# A minibinder on the strands and loops of a DUF4952 protein

The binder covered a patch of β-strands, together with adjoining loops and a helix end, on a DUF4952 domain-containing protein from Flavobacteriaceae. All structures and binding outcomes here were predicted by computation, and none was measured.

Target sequence: MKHIFLFLTLFILYSCTNKSIECGDLLRRYGEKTQKIEFIDCEKGKGQTVLQAKYKVLGSNSEEIENFLIKKYGIGKLKFTCCGWESTNGYIKNAELLKINPNYILEISMYANAEKENLKGENYLELDKSKVVFYVIVKLLDV

Starting binder, 64 residues: PNAILRLRDPDTGEILYVPVTAPPGARPEDTRNVTVDPAFRPLVDRLIDEEGWEPELVYFADLQ

The two are predicted to dock like this:
Amino acid sequence: MKHIFLFLTLFILYSCTNKSIECGDLLRRYGEKTQKIEFIDCEKGKGQTVLQAKYKVLGSNSEEIENFLIKKYGIGKLKFTCCGWESTNGYIKNAELLKINPNYILEISMYANAEKENLKGENYLELDKSKVVFYVIVKLLDV
Amino acid sequence: PNAILRLRDPDTGEILYVPVTAPPGARPEDTRNVTVDPAFRPLVDRLIDEEGWEPELVYFADLQ
Repeated sequence: MKHIFLFLTLFILYSCTNKSIECGDLLRRYGEKTQKIEFIDCEKGKGQTVLQAKYKVLGSNSEEIENFLIKKYGIGKLKFTCCGWESTNGYIKNAELLKINPNYILEISMYANAEKENLKGENYLELDKSKVVFYVIVKLLDV
Repeated sequence: PNAILRLRDPDTGEILYVPVTAPPGARPEDTRNVTVDPAFRPLVDRLIDEEGWEPELVYFADLQ
């Protein structure tokens, strides 16, 4: 006898009891984004981070998206450090989220890891932004 | 509360977010002129003064 059907039923019931906010494209749902900010995935966070959504931005679009996120979400300008590019964080309230929980806040940042790029003879740190892949992280915080 | 006090452990990178009331025009480094819920006050003071966590005052951006 196979119990595959019973296990699937249990998973469905468990999923139905976890309600508040579903993991997904948080920026599309609670913010503004362009098609150049491509959703990758979402996962549950730890501590005050309830959910974390990750997005991809091609390097050829990085300057445009950096400027958009600075203006719209208040991130800091990307700075090159020892190991890549990173921004400071932007913090946003959203009216729909606040109706669910007044402690909900969105945090957004942008980064790239320079060490993953294939450059000739490189141990060198500053890369052409157009040649790297950037990521955008959106966290739902319960503060 | 109109802002967040972001506390960062420089050794582990762990972050604690604490809602605060900041006076108008406070800068990110003006972390001492904020009002914290009394329930959080002992923890905030210990993290900053005893454990060396780095405070930063952050504000919200408006969506356009």

On one side of the patch, binder I4, Y17 and P19 gathered around the target's C-terminal V143, with Y17 also reaching target Q48, Y91, E107 and L141. Binder V58 and F60 met target Y91 as well, and the binder's tail ran on to target K72 and Y73. Each mutant was made from, and compared with, the reference, meaning the best design up to that point.

## The binder's first two strands

I15→Q, in the second strand, ranked level with the starting design and was not kept. Isoleucine had only grazed target Q48, and glutamine brushed Q48, N89, E107 and K139 just as lightly. The binder shifted, its L63 replacing F60 against target Y91 and I105, with no net predicted benefit.

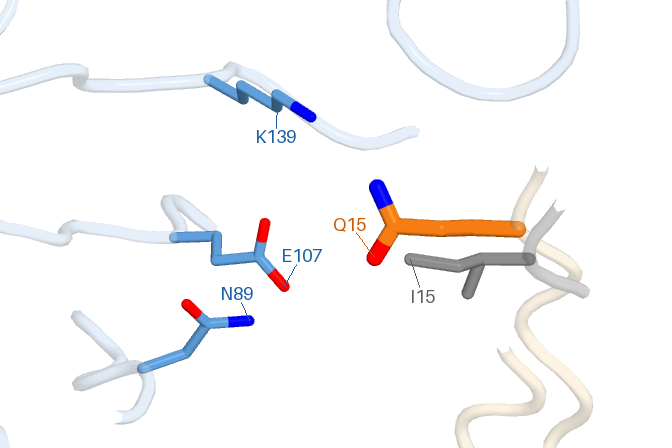
I15→Q, with the old side chain in gray, the new one in orange, and target N89, E107 and K139 in blue. These views use one predicted model apiece and draw its polar contacts as dashes; the text counts only contacts that most of the models share.

Further along that strand, P19→I lowered computed binding. Either side chain rested against target V143, but the binder moved: L63 gained target Y91 and I105, while R6 and F60 lost Y91 and A61 lost Y73. Proline's ring restricts the backbone and may have helped position the strand.

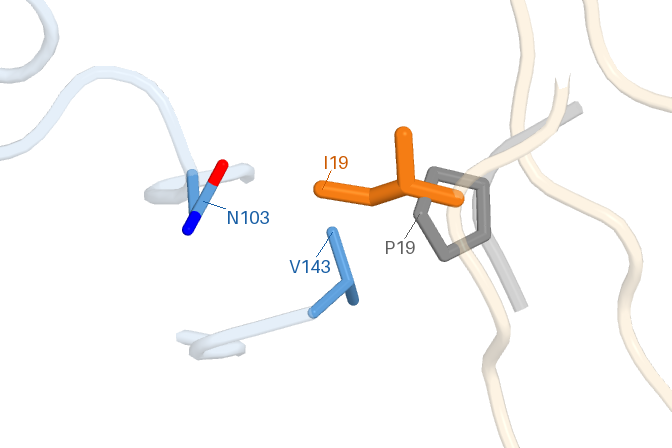
P19→I beside target N103 and V143.

The double mutant I4→T and Y17→H scored below the reference. In the first strand, I4 had lain against target I105 and V143, while Y17 had combined broad packing with a hydrogen bond to target E107. The mutant could not be placed reliably. Smaller, more polar side chains plausibly covered this largely hydrophobic surface less well, though their effects could not be separated.

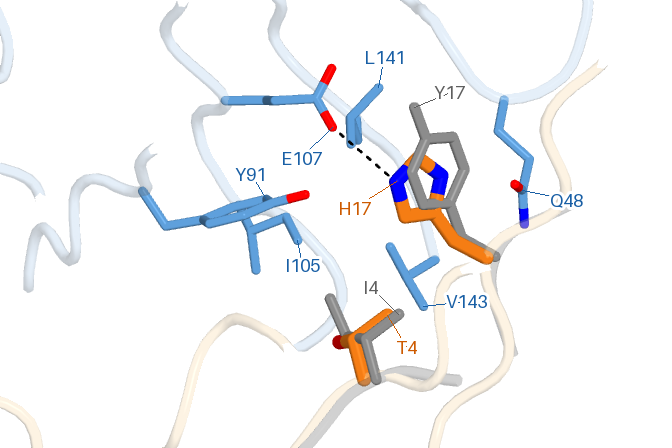
I4→T and Y17→H with target Q48, Y91, I105, E107, L141 and V143.

## The target's helix end and the surface around Y91

A61→R, in the binder's tail, ranked higher and became the reference. Alanine had touched target Y73 and shared a backbone hydrogen bond with Y91. Arginine kept both, reached G74, added a backbone bond with K93, and hydrogen-bonded to the backbone of I70 and K71. Exposed carbonyls at the C-terminal end of a helix suit a positively charged donor, which probably outweighed the contacts that binder R6 and F60 lost with target Y91.

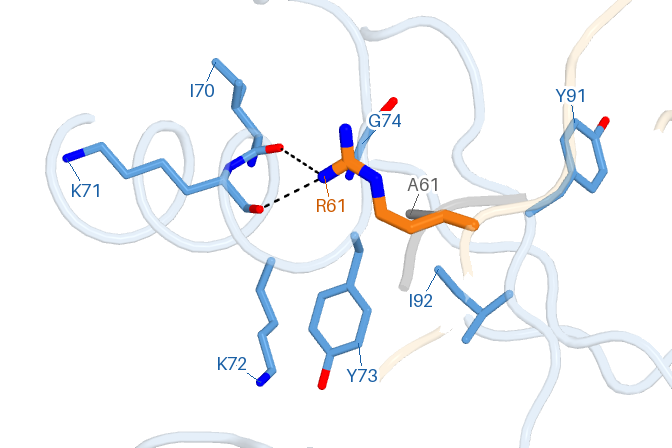
A61→R with target I70, K71, Y73, G74 and Y91.

With R6→F in the first strand, computed binding fell steeply. In this reference the arginine only skimmed target N89, Y91 and E107, and the mutant had no dependable placement, so the contacts did not explain so large a drop. A flexible, charged side chain may suit the neighborhood of acidic E107 better than a rigid ring.

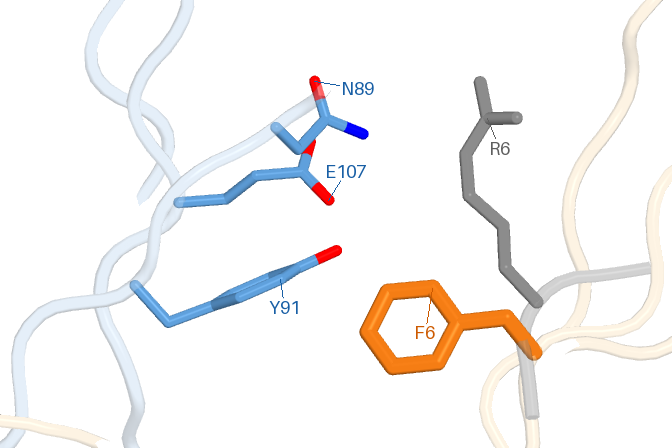
R6→F near target N89, Y91 and E107.

Y17→Q was disfavored by the calculation. Glutamine preserved the backbone hydrogen bond to target Q48 and bonded to Y91 and E107, but it gave up the ring's packing against Q48, E107, L141 and V143. Binder F60 regained target Y91, yet neither this nor the polar bonds seemed to make up for a broad aromatic face.

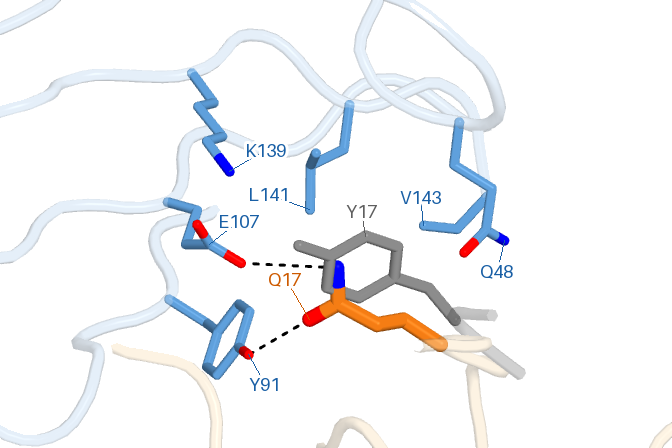
Y17→Q among target Q48, Y91, E107, L141 and V143.

F60→G, at the start of the tail, left the ranking about unchanged, and phenylalanine stayed. Its contacts with target K93 and I105 disappeared in the mutant, and the binder resettled. Binder Y59 took over I105 and R6 formed a salt bridge with target E107, while Y17 and R61 lost some contacts. These gains and losses may have cancelled.

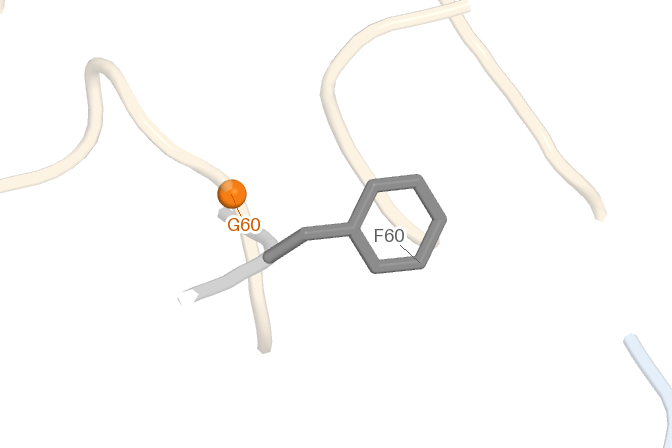
F60→G, with the old binder laid onto the new pose and no target residue near enough to draw.

The predicted effect of Y17→W was positive, and the substitution was carried forward. Tryptophan kept the backbone bond to target Q48 and still covered Q48, Y91, L141 and V143. It hydrogen-bonded to Y91 in place of E107, and binder R6 recovered its own bond to Y91. Set beside the glutamine result, this suggested that a large ring mattered more here than the bond to E107.

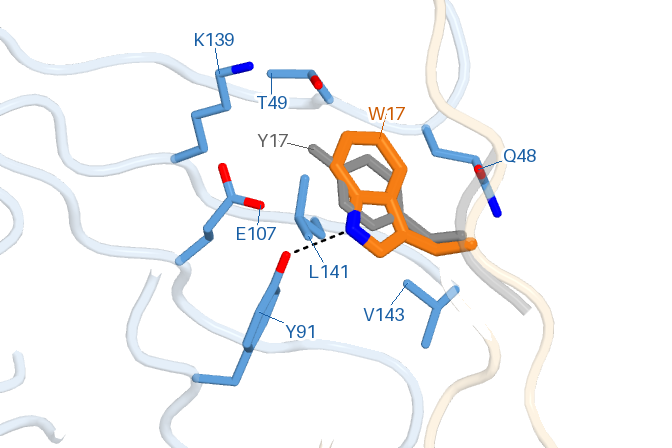
Y17→W among target Q48, Y91, E107, L141 and V143.

## Around target K93, I105 and V143

Together, Y59→R and F60→Y ranked far lower. Y59, in the third strand, had made only glancing contact with target Y91, whereas F60 had nestled against Y91, K93 and I105. No trustworthy arrangement emerged for the mutant. A hydroxyl may have fitted poorly at 60, or arginine may have unsettled the binder's strand, but the pair did not distinguish these possibilities.

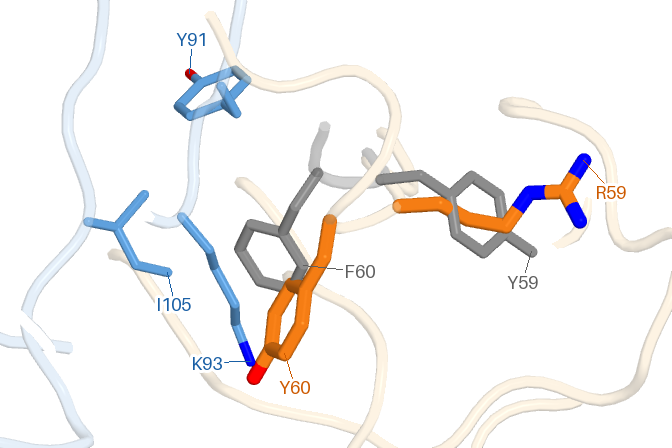
Y59→R and F60→Y, laid onto the earlier design's pose, with target Y91, K93 and I105.

Computed binding went down when P19→L was paired with Y59→I. Leucine still met target V143, while I59 had no lasting contact. Binder W17 lost its hydrogen bond to target Y91, and both R61 and L63 lost backbone bonds with target K93. This fitted a preference for proline at 19, although the substitution at 59 could also have been responsible.

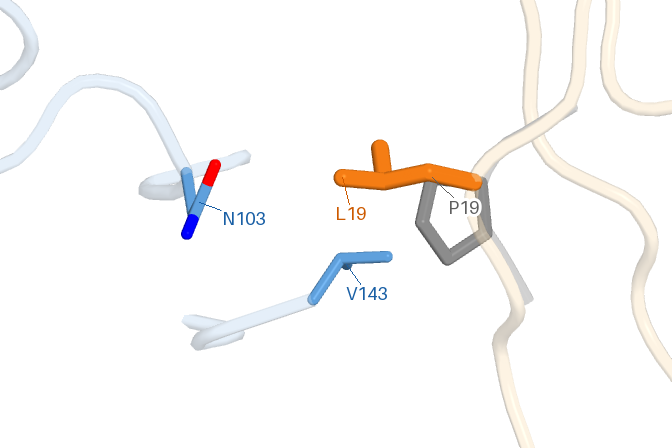
P19→L beside target N103 and V143.

F40→R, in the binder's first helix, scored above the reference and was retained. Phenylalanine had made no consistent contact with the target, but arginine hydrogen-bonded to the backbone of V143. Because that residue ends the target chain, its terminal negative charge may have made a long, cationic side chain especially suitable.

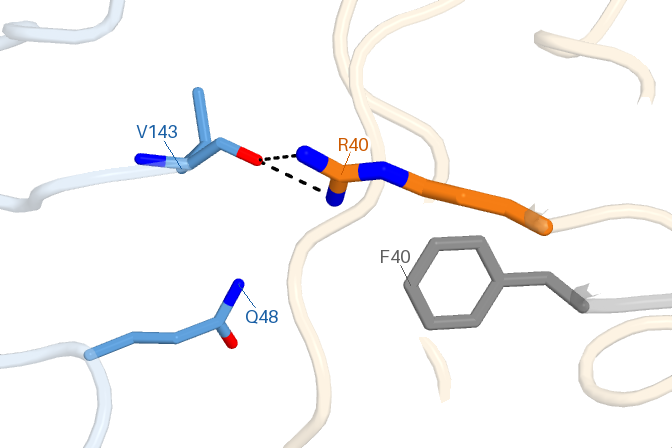
F40→R with target Q48 and V143.

The combination of L16→I and F60→L was favored by the calculation, and both entered the reference. Position 16, in the second strand, remained at the fringe of target Q48. Leucine at 60 met the same target residues as phenylalanine, Y91, K93 and I105, so those contacts needed no aromatic ring. Binder D62 also gained a salt bridge with target K93. That may have contributed, but neither substitution could be credited alone.

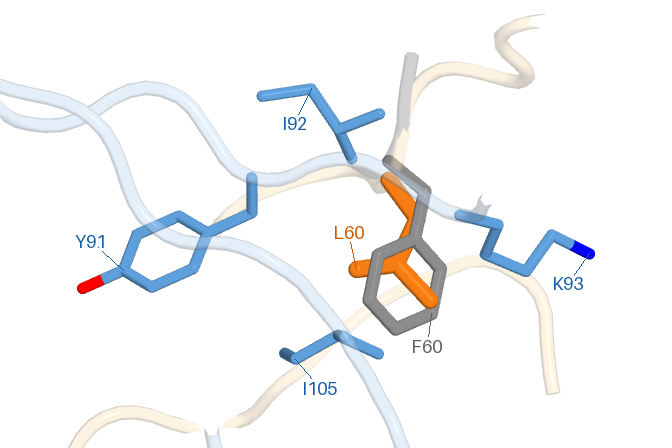
F60→L with target Y91, I92, K93 and I105.

## The target's central strands and flanking loops

R6→Y had a strongly negative predicted effect. Arginine had been hydrogen-bonded to target Y91, and with tyrosine the binder's position became uncertain. Since phenylalanine had fared similarly, the likelier trouble was the ring or the missing charge, which a hydroxyl would not remedy.

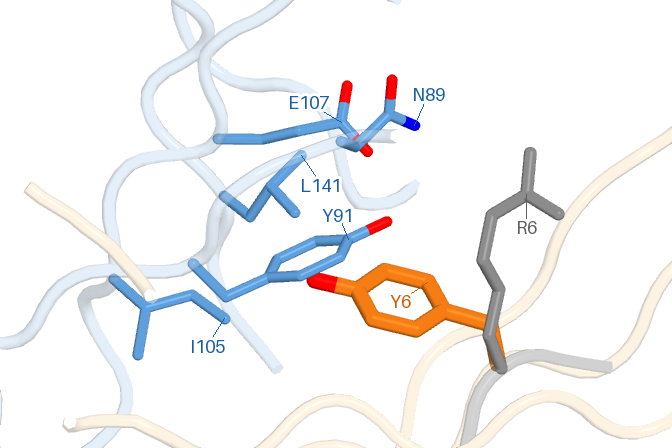
R6→Y, laid onto the earlier design's pose, with target N89, Y91, I105, E107 and L141.

In the tail, L63→Y scored about the same as the reference and was not adopted. Tyrosine preserved leucine's contacts with target Y73 and I92 and its backbone bond with K93. It also extended to target Y30, G31 and E32, hydrogen-bonding to the backbone of the latter two. The cost of stripping water from those polar groups may have offset the wider footprint.

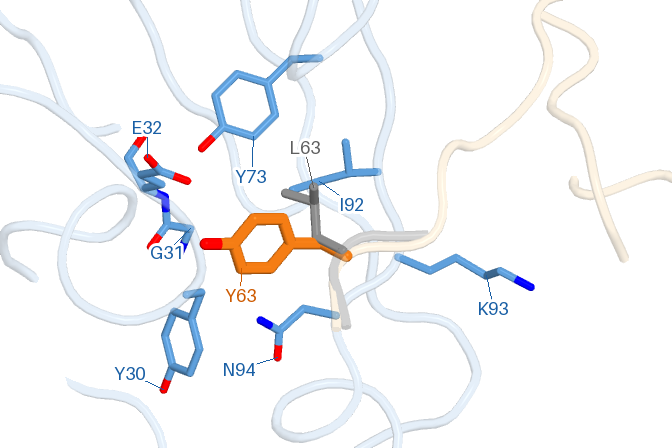
L63→Y with target Y30, G31, E32, Y73, I92 and K93.

I4→L with W17→Y raised computed binding, and this mutant became the reference. Position 4 stayed against target Y91 and exchanged I105 for V143. Tyrosine at 17 still covered target Y91, L141 and V143, kept the bonds to Q48 and Y91, and added one to E107. Binder R61 traded target G74 for I92, and R6 lost its bond to Y91. Tryptophan had earlier outranked tyrosine, so either leucine supplied the gain or the preferred ring depended on its surroundings.

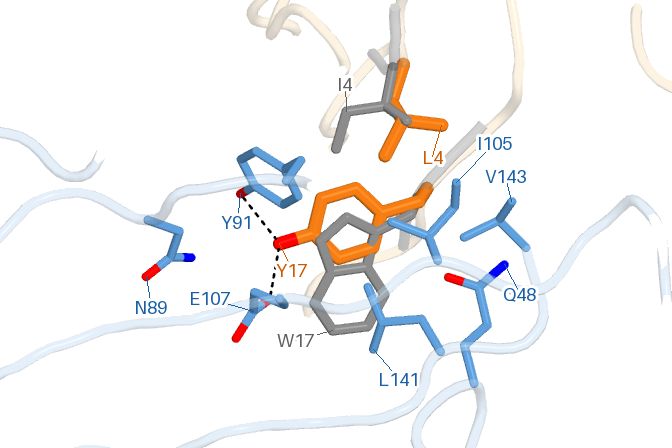
I4→L and W17→Y with target Q48, Y91, I105, E107, L141 and V143.

The mutant carrying Y17→R and Y59→R scored far below the reference. R17 formed a salt bridge with target E107 and still met Q48, L141 and V143, but it lost Y91 and sat near the like charge of K139. R59 gave up tyrosine's faint contact with Y91, and binder R61 lost its backbone bonds to target Y91 and K93. Both mutants containing Y59→R had dropped sharply, so the loss could not be assigned to position 17 alone.

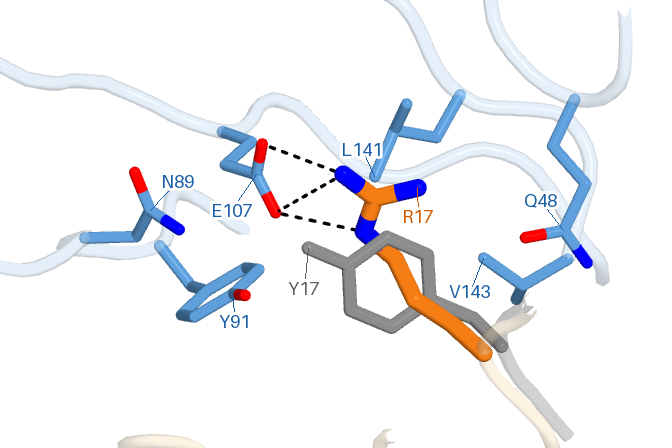
Y17→R among target Q48, Y91, E107, L141 and V143.

## The whole interface

The best design overall carried I4→L, L16→I, F40→R, F60→L and A61→R, with tyrosine again at 17. It ranked far higher than the start, and its interface was predicted with confidence.

Final binder: PNALLRLRDPDTGEIIYVPVTAPPGARPEDTRNVTVDPARRPLVDRLIDEEGWEPELVYLRDLQ

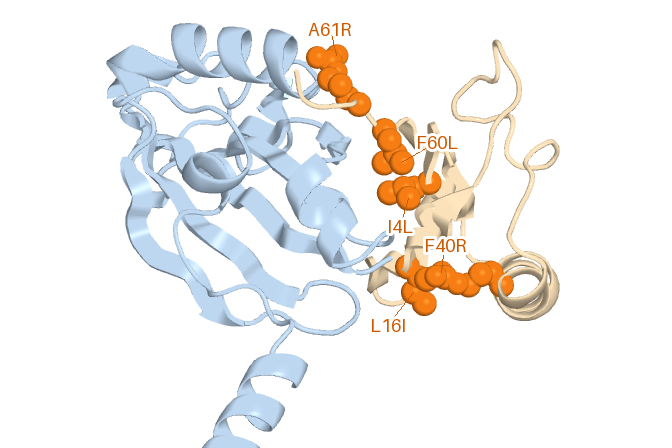
The final complex, with the target in pale blue, the binder in pale orange, and side chains that differ from the start as orange spheres.

The predictions favored a binder that surrounded target Y91 and covered nearby I105, L141 and V143 with nonpolar surface. That meant a large aromatic able to donate a hydrogen bond at binder position 17, proline at 19, and hydrophobic side chains at 4, 58 and 60. Of these, V58 was never varied, and position 60 tolerated even glycine through a shift in pose.

Around that center, the calculation favored arginines that reached target backbone, R61 at the helix end and R40 at the chain terminus. In the best model, the backbone of binder R61 and L63 also paired with the target's Y91 to K93 segment, and binder D62 formed a salt bridge with K93.

The predictions argued against an aromatic in place of binder R6, glutamine at 17 and isoleucine at 19. Less certainly, because each came with a second substitution, they disfavored threonine at 4, histidine or arginine at 17, leucine at 19, arginine or isoleucine at 59, and tyrosine at 60. Reaching more target residues from positions 15 and 63 brought no predicted gain.